# Mutating an antibody Fv against a NusA N-terminal domain

Target, a NusA N-terminal domain-containing protein from the Terrabacteria group: MDIDLSILRMLGREKEIKFEVLVEAIEQALLNAYLKTPGAYDQARAVVDRKTGHVVVWATEFDNDDNAIGEFEDT

Starting Fv: VH: EVQLVESGGGLVQPGGSLRLSCAASGFTISDYYMHWVRQAPGKGLEWVASIDDDGSYTYYADSVKGRFTISADTSKNTAYLQMNSLRAEDTAVYYCARQPPAYYGYSSGRDIYWGQGTLVTVSS VL: DIQMTQSPSSLSASVGDRVTITCRASQSTSKPVAWYQQKPGKAPKLLIYSTYFLQSGVPSRFSGSRSGTDFTLTISSLQPEDFATYYCQQESVAFWTFGQGTKVEIK

Predicted complex (target, then binder):
């Protein structure tokens, strides 16, 4: 599940769109898609690694009293 | 020890120019995004500009676009803010800050580090 | 482009009080929030990152939470050193957006 960063950098140059604008839009789209899947965690964030293009969704873990205690990768 | 030391602030007339420096030690600026944030007297924090870790992209708040230029010199381990066409509303303390790029398994918000600021006064 | 609307703009409290500060994002489902403390003449100090988590060295009386687009900083029992101004920030690498700030004053 890797985004091709070299294609994004080339597209950004051709369309005069800043790289972080493109990456953050992709992260938002990935999160929106994730939240529609069965079993998706409500408190999640999508991250594209700016070096590798690897995509991960981090979900927040809560204890029995609804305190956040950590984050975990949701595959 | 990580340090960011801003310098170059001072009194300048409207329409004038000033260059701020953010000298980094304890880390290499080419591994980080660098930011400038300002705070007018008695006011809140306002983001001004950012430069990515390899200097390929720069980002500006609308209030400074066309007047300010962020840059970095890796040989001096220093970021800069060139401020032209200064106005009274640009009077503020200017902070620099570093932020790591987002990485798999890493929160880039956790490791933001701020300098101590330099005062710019734009007045006749 | 996300706007962060912070409330209240100021509050007065006594030592030992529970203090709650709210920051509302105009939109955002992918970006967590950081919370900063700032004292006069000092740079902002990170308290909370990724909406929920304490930065190293920050007392456990500070906590962060979220409900939809509302992000909250809570101080469970206010201490004398907590009288300061607090800012929320949308966590991004390119387009930092701060709330307007909340000044916490001694009653």
């Amino acid at each position: 599940m890797d985004i091709d960063l070299s294609i994004l950098r080339m597209l950004g140059r051709e369309k005069e769109i800043k790289f972080e604008v493109l990456v953050e839009a992709i992260e938002q789209a990935l999160l929106n898609a994730y939240l529609k899947t069965p079993g998706a965690y409500d408190q999640a964030r999508a991250v594209v690694d700016r070096k590798t293009g690897h995509v991960v969704v981090w979900a927040t873990e809560f204890d029995n009293d609804d305190n956040a205690i950590g984050e975990f990768e949701d595959t | 020890e990580v340090q960011l030391v801003e310098s170059g602030g001072g009194l300048v007339q409207p329409g004038g120019s000033l260059r701020l420096s953010c000298a980094a030690s304890g880390f290499t600026i080419s591994d980080y995004y660098m930011h400038w944030v300002r705070q007018a007297p008695g006011k809140g924090l306002e983001w001004v500009a950012s430069i990515d870790d390899d200097g390929s992209y720069t980002y500006y708040a609308d209030s400074v676009k066309g007047r300010f230029t962020i840059s970095a010199d890796t040989s001096k381990n220093t970021a800069y803010l060139q401020m032209n066409s200064l106005r009274a509303e640009d009077t503020a303390v200017y902070y620099c800050a570093r932020q790591p790029p987002a990485y798999y398994g890493y929160s880039s918000g956790r490791d933001i580090y701020w300098g101590q600021g330099t005062l710019v006064t734009v007045s006749s | 482009d996300i706007q962060m609307t912070q409330s209240p703009s100021s509050l007065s409290a006594s030592v030992g009080d529970r203090v709650t500060i709210t920051c509302r994002a105009s939109q955002s489902t992918s970006k967590p929030v950081a919370w900063y403390q700032q004292k006069p003449g000092k740079a902002p100090k990170l308290l909370i990152y990724s909406t929920y988590f304490l930065q190293s060295g920050v007392p456990s009386r500070f906590s962060g939470s979220r409900s939809g687009t509302d992000f909250t900083l809570t101080i469970s029992s206010l201490q004398p050193e907590d009288f300061a101004t607090y800012y929320c920030q949308q966590e991004s690498v390119a387009f930092w957006t701060f709330g307007q700030g909340t000044k916490v004053e001694i009653k």

The site spanned a helical face around E20, E24 and Q28, loops carrying K18 and K51, and strands including R45 and A68 to E71. Binder residues carry H: (heavy) or L: (light), numbered sequentially along each chain, and unprefixed residues are the target's. All structures and outcomes came from computational prediction, not experiment. Each round was compared with the parent sequence, the best design up to that point.

## The light chain loops and their neighbors

Round 1, L:Y52R + L:F53Y, was predicted to weaken binding. L:Y52 had hydrogen-bonded to Q43 and rested against T60, F62 and A68, while L:F53 covered A68 to E71. The variant could not be placed reliably. Trading a ring for a flexible, charged arginine may have hurt, but the mutations were not separated.

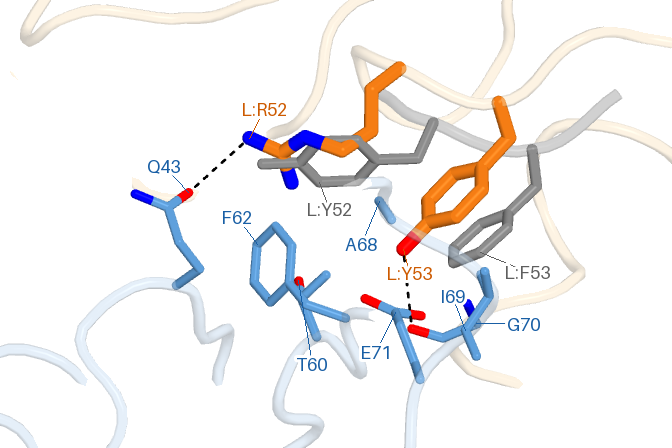
L:Y52R and L:F53Y near Q43, T60, F62 and A68 to E71, with old side chains gray, new ones orange and target residues blue. Only one of the repeated predictions is pictured each time, with dashes for its possible hydrogen bonds; the discussion ignores those that don't recur across predictions.

In round 2, H:Q99F + H:A102G + L:F53R + L:S92T improved predicted binding and became the parent sequence. The Fv shifted, and H:D52, H:D53 and H:D54 formed salt bridges with R9. L:R53 only grazed W58, leaving L:Y52 to cover A68 to E71. H:G102 brushed D49 instead of V47 and R50, and position H:99 still had no stable contact. The H:D53 bridge to K51 disappeared, as did hydrogen bonds from L:S30 to Q28, L:Y52 to Q43 and L:S92 to E24. The acidic cluster around R9 plausibly outweighed those losses, though no single mutation could be credited.

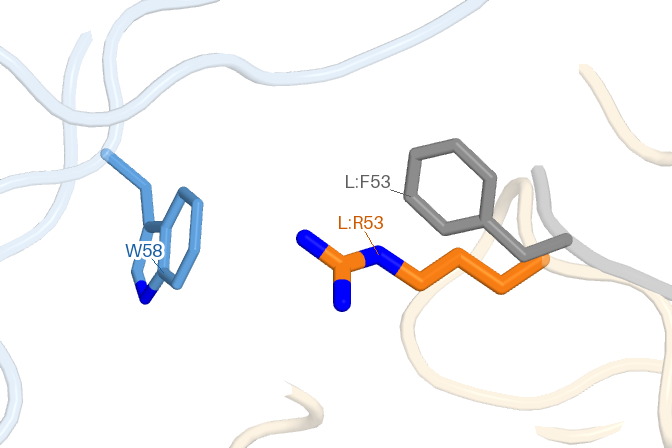
L:F53R beside W58, with the old binder laid onto the new pose.

With H:S56Q + L:F95K, round 3 was much less likely to bind, by the model. H:S56 had only skimmed R9, and L:F95 E20. A lysine near E20 might seem attractive, but no dependable pose emerged, and those light contacts did not explain so large a drop.

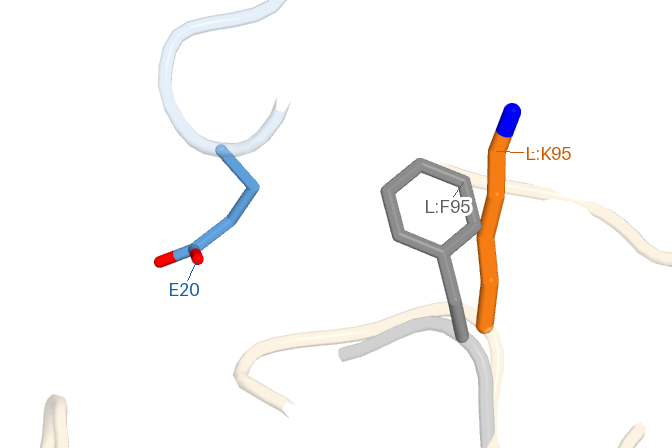
L:F95K near E20, with the variant laid onto the earlier design's pose.

Round 4 combined L:K31E + L:Y52I, and predicted binding was sharply reduced. L:K31 had sat at the edge of E24 and E27, so the glutamate put negative charge next to E27 and probably repelled it. L:I52 still lay along A68 to G70 but lost the tyrosine's contact with E71. New bonds from H:S30 and H:D53 to K51 did not compensate.

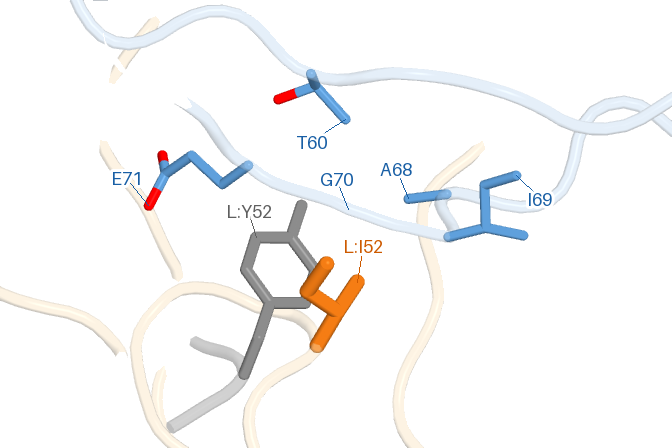
L:Y52I against T60 and A68 to E71.

## The heavy chain loops and the flanking light chain

Round 5, H:Y57N + H:G102W + H:Y104R + L:R53V, was predicted to weaken binding greatly. H:Y57 had lain against K18 and F19 and hydrogen-bonded to the backbone of R9 and R13, whereas asparagine only brushed R9 and K51. H:Y104 had covered V47, D49, V56 and W58, but arginine merely grazed R45 and W58.

H:W102 did reach V47, and L:V53 met A68 to G70. However, the pose moved, H:D52 swapped R9 for K51, and H:Y33 lost E20. Removing both well-seated rings probably cost more than the new contacts returned.

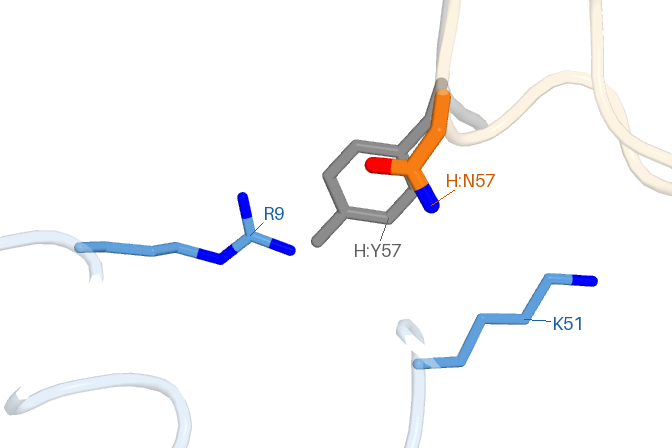
H:Y57N with R9 and K51, the old binder laid onto the new pose.

Predicted binding fell in round 6, with H:G102D + L:F95M. Methionine fitted more closely against E20 than phenylalanine had, but the aspartate lost glycine's faint contact with D49, perhaps because two acids avoid each other. H:D53 switched from R9 to K51, H:Y104 left V47, and L:K31 came close to the like-charged R50. H:Y106 gained contact with W58, evidently too little to offset this.

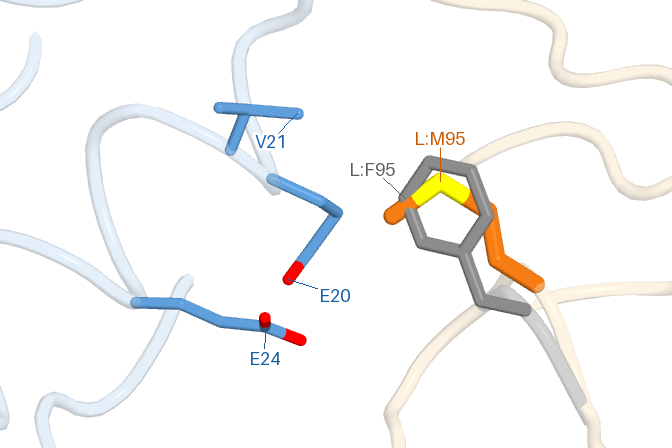
L:F95M beside E20, V21 and E24.

Round 7 introduced H:S56I + H:G102I + H:Y104I + L:S30G and was far less likely to bind, by the model. No trustworthy pose was found. H:S56 and H:G102 had been marginal contacts, but L:S30 had leaned on R45 and H:Y104 had spanned the surface from V47 to W58. Isoleucine is hydrophobic yet lacks a broad, flat face, which may have mattered at H:104.

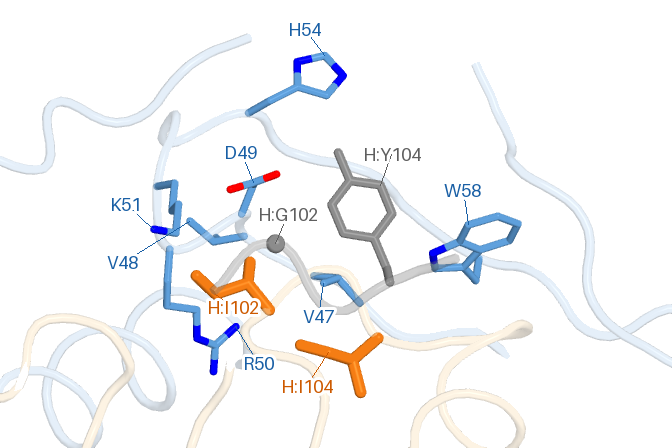
H:Y104I and H:G102I near V47 to K51, H54 and W58.

H:Y59W + L:Y52F, in round 8, cut predicted binding steeply and left the pose uncertain. H:Y59 had rested on K18 and E20 and hydrogen-bonded to the E20 backbone, while L:Y52 covered A68 to E71. Both replacements were aromatic, so ring character alone seemed insufficient at one or both positions. Each removed a hydroxyl, and tryptophan added bulk.

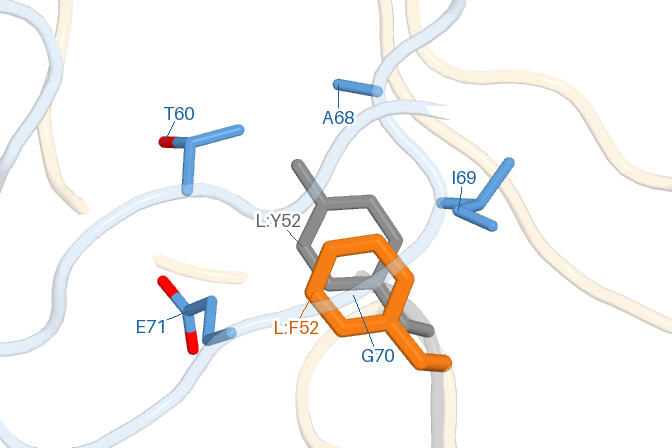
L:Y52F near T60 and A68 to E71, with the variant laid onto the earlier design's pose.

## CDR-H2 and the surrounding contacts

In round 9, H:D54G + H:S56T left predicted binding essentially unchanged, and the parent sequence was kept. The H:D54 salt bridge and the light H:S56 contact, both with R9, vanished. H:D52 and H:D53 still paired with that arginine, which probably made the extra acid redundant.

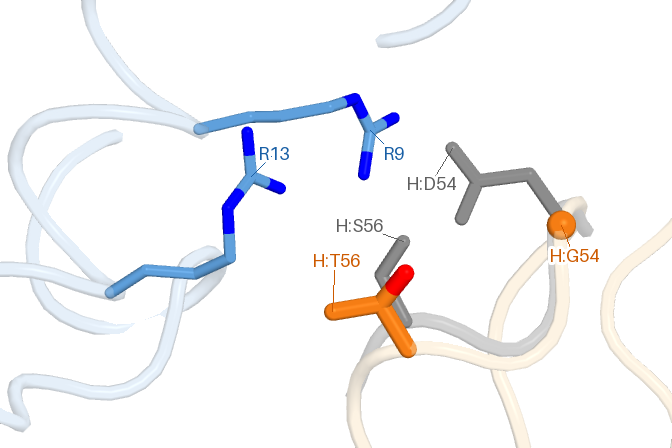
H:D54G and H:S56T near R9 and R13.

Round 10, H:Y57F + H:Y106G, was predicted to strengthen binding, and both mutations were carried forward. Phenylalanine gave up the hydrogen bonds to the R9 and R13 backbone, kept K18 and F19, and settled against G12. Glycine has no side chain, so a nonpolar ring can lie close to the helix there. Position H:106 had no stable contact before or after, though glycine could have helped by loosening the loop.

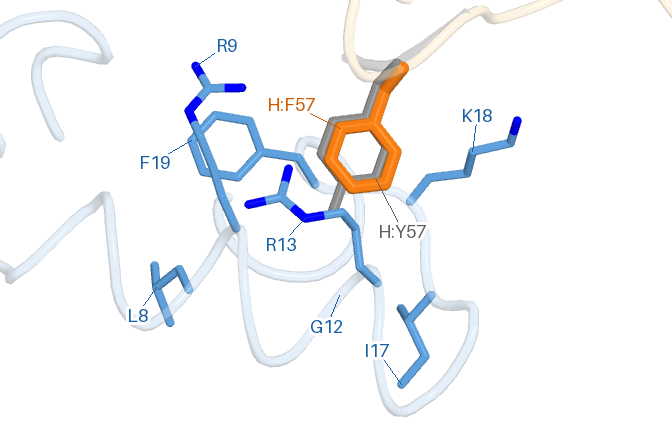
H:Y57F among L8, R9, G12, R13 and I17 to F19.

A large drop in predicted binding followed H:D52Y + H:Y59N + H:P101Y + L:K31D in round 11, with no reliable pose. Every replaced residue had been engaged. H:D52 bridged to R9, H:Y59 held K18 and E20, and L:K31 by now bridged to E24. H:P101 lay against R50 and K51, with a backbone hydrogen bond to R50. Blame could not be divided, but an acid at L:31 again faced an acidic helix.

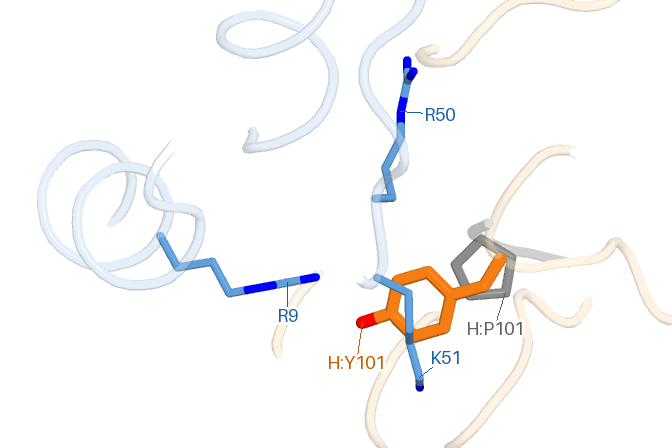
H:P101Y near R9, R50 and K51, with the variant laid onto the earlier design's pose.

Round 12, H:S30D + H:Y33V + H:D52V + H:Y59D, was also much less likely to bind, by the model, and could not be placed with confidence. H:S30 had only brushed K51, but H:Y33 and H:Y59 had both contacted and hydrogen-bonded to E20. Valine could supply neither the H:Y33 hydroxyl nor the H:D52 charge for R9, and aspartate at H:59 would probably repel E20.

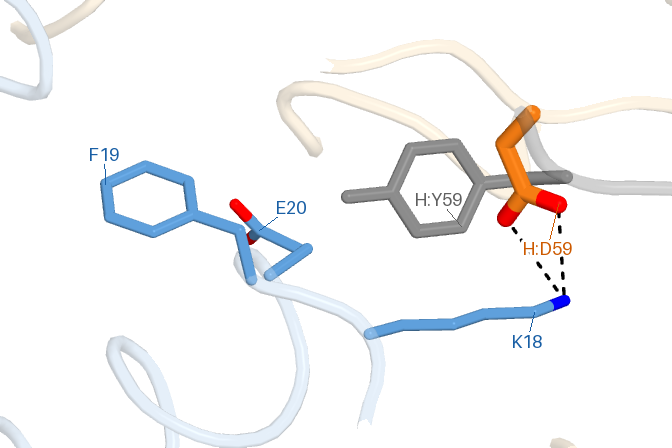
H:Y59D beside K18, F19 and E20.

Round 13 tried the reversions H:F57Y + L:T92S, which reduced predicted binding. Tyrosine regained its backbone hydrogen bonds to R9 and R13 but left G12, and serine regained the hydrogen bond to E24 that threonine lacked. Meanwhile, H:Y33 lost its hold on E20. Restoring hydrogen bonds thus brought no net benefit, possibly because it disturbed a more useful contact.

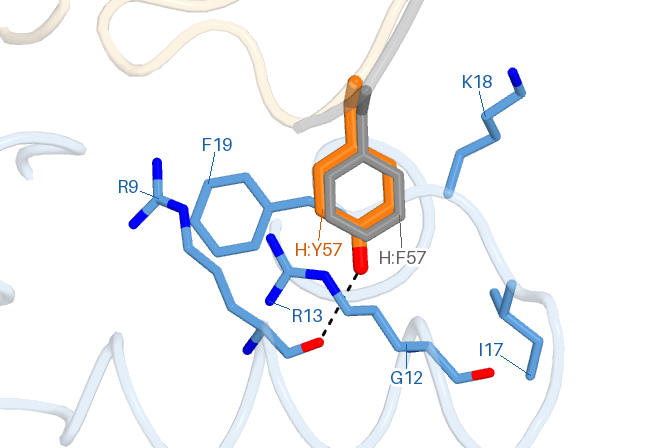
H:F57Y with R9, G12, R13 and I17 to F19.

## CDR1 and CDR3 of both chains

L:P32W + L:A94H, in round 14, was predicted to weaken binding severely. L:P32 had sat against R45, and L:A94 against E20. No credible pose was obtained, so crowding of these compact positions by large rings remained an inference.

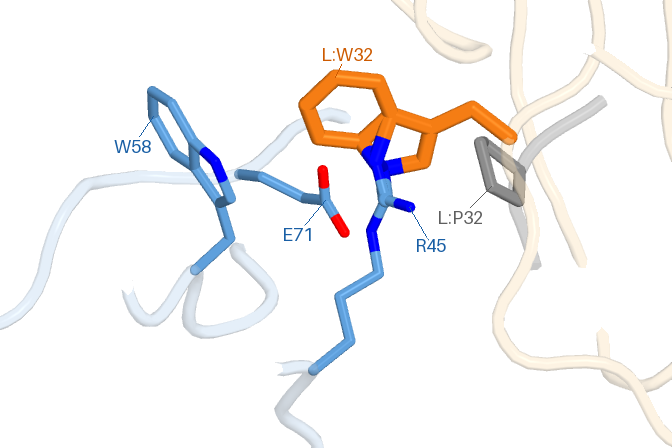
L:P32W near R45, W58 and E71.

Round 15, H:S30Y + H:P100D, was more likely to bind, by the model, and became the parent sequence. H:Y30 lost serine's slight contact with K51, while H:D100 brought an acid just within reach of that lysine, where proline had made no stable contact. Backbone hydrogen bonds formed from H:D31 to K51 and from H:G105 to W58, and the one from H:P101 to R50 was lost. The gain may have come indirectly, through resettling of the loops.

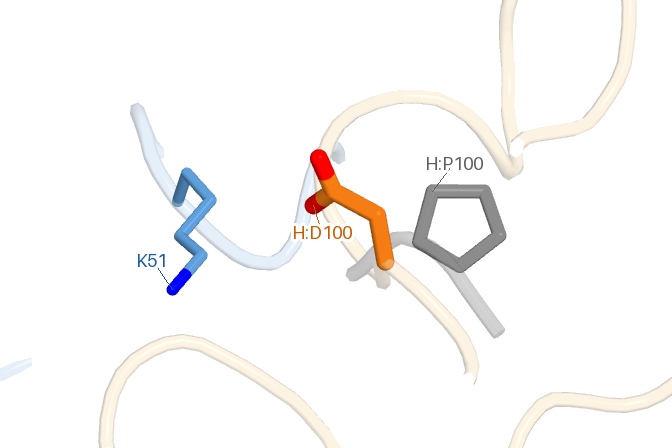
H:P100D beside K51.

In round 16, H:Y59A + H:G106L + L:S30T + L:T92I greatly reduced predicted binding. Alanine lost E20 and only grazed K18, and nearby H:F57 moved from G12, R13 and F19 toward E20. This suggested that H:Y59 also helped position its neighbor. H:L106 added only faint contacts with D49 and V56, while L:T30 and L:I92 lost light contacts with Q28 and E24, respectively.

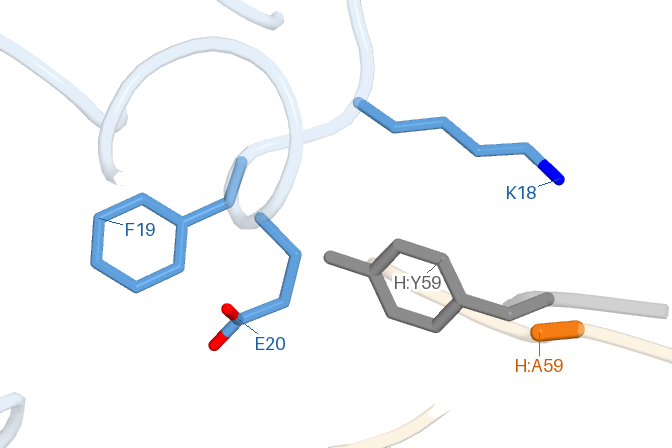
H:Y59A next to K18, F19 and E20.

## What this target wants from a binder

The best design came from round 15 and was far more likely to bind than the starting Fv, by the model. It carried H:S30Y + H:Y57F + H:Q99F + H:P100D + H:A102G + H:Y106G + L:F53R + L:S92T.

Final Fv: VH: EVQLVESGGGLVQPGGSLRLSCAASGFTIYDYYMHWVRQAPGKGLEWVASIDDDGSFTYYADSVKGRFTISADTSKNTAYLQMNSLRAEDTAVYYCARFDPGYYGGSSGRDIYWGQGTLVTVSS VL: DIQMTQSPSSLSASVGDRVTITCRASQSTSKPVAWYQQKPGKAPKLLIYSTYRLQSGVPSRFSGSRSGTDFTLTISSLQPEDFATYYCQQETVAFWTFGQGTKVEIK

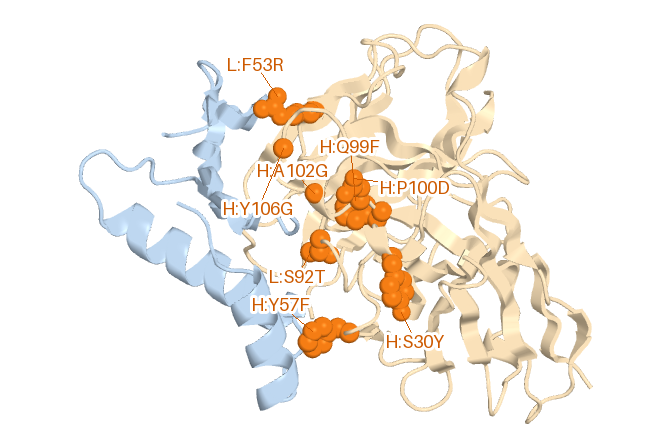
The final complex, with the target pale blue, the binder pale orange and side chains that differ from the start as orange spheres.

Every round changed several residues, so individual preferences remained inferences. The predictions favored matched charges: aspartates at H:52 and H:53 for R9, with H:D53 also reaching K51, and lysine at L:31 for E24. H:D54 appeared dispensable.

They also favored rings on the main contact patches: phenylalanine at H:57 over G12, R13, K18 and F19, tyrosines at H:33 and H:59 around E20, tyrosine at H:104 against V47 and R50, and tyrosine at L:52 along A68 to E71. Compact prolines at H:101 and L:32 suited the surfaces at R50, K51 and R45.

The predictions argued against acids at L:31, replacing H:Y59, H:Y104 or L:Y52, moving away from glycine at H:102, and adding bulk at L:32 and L:94 together.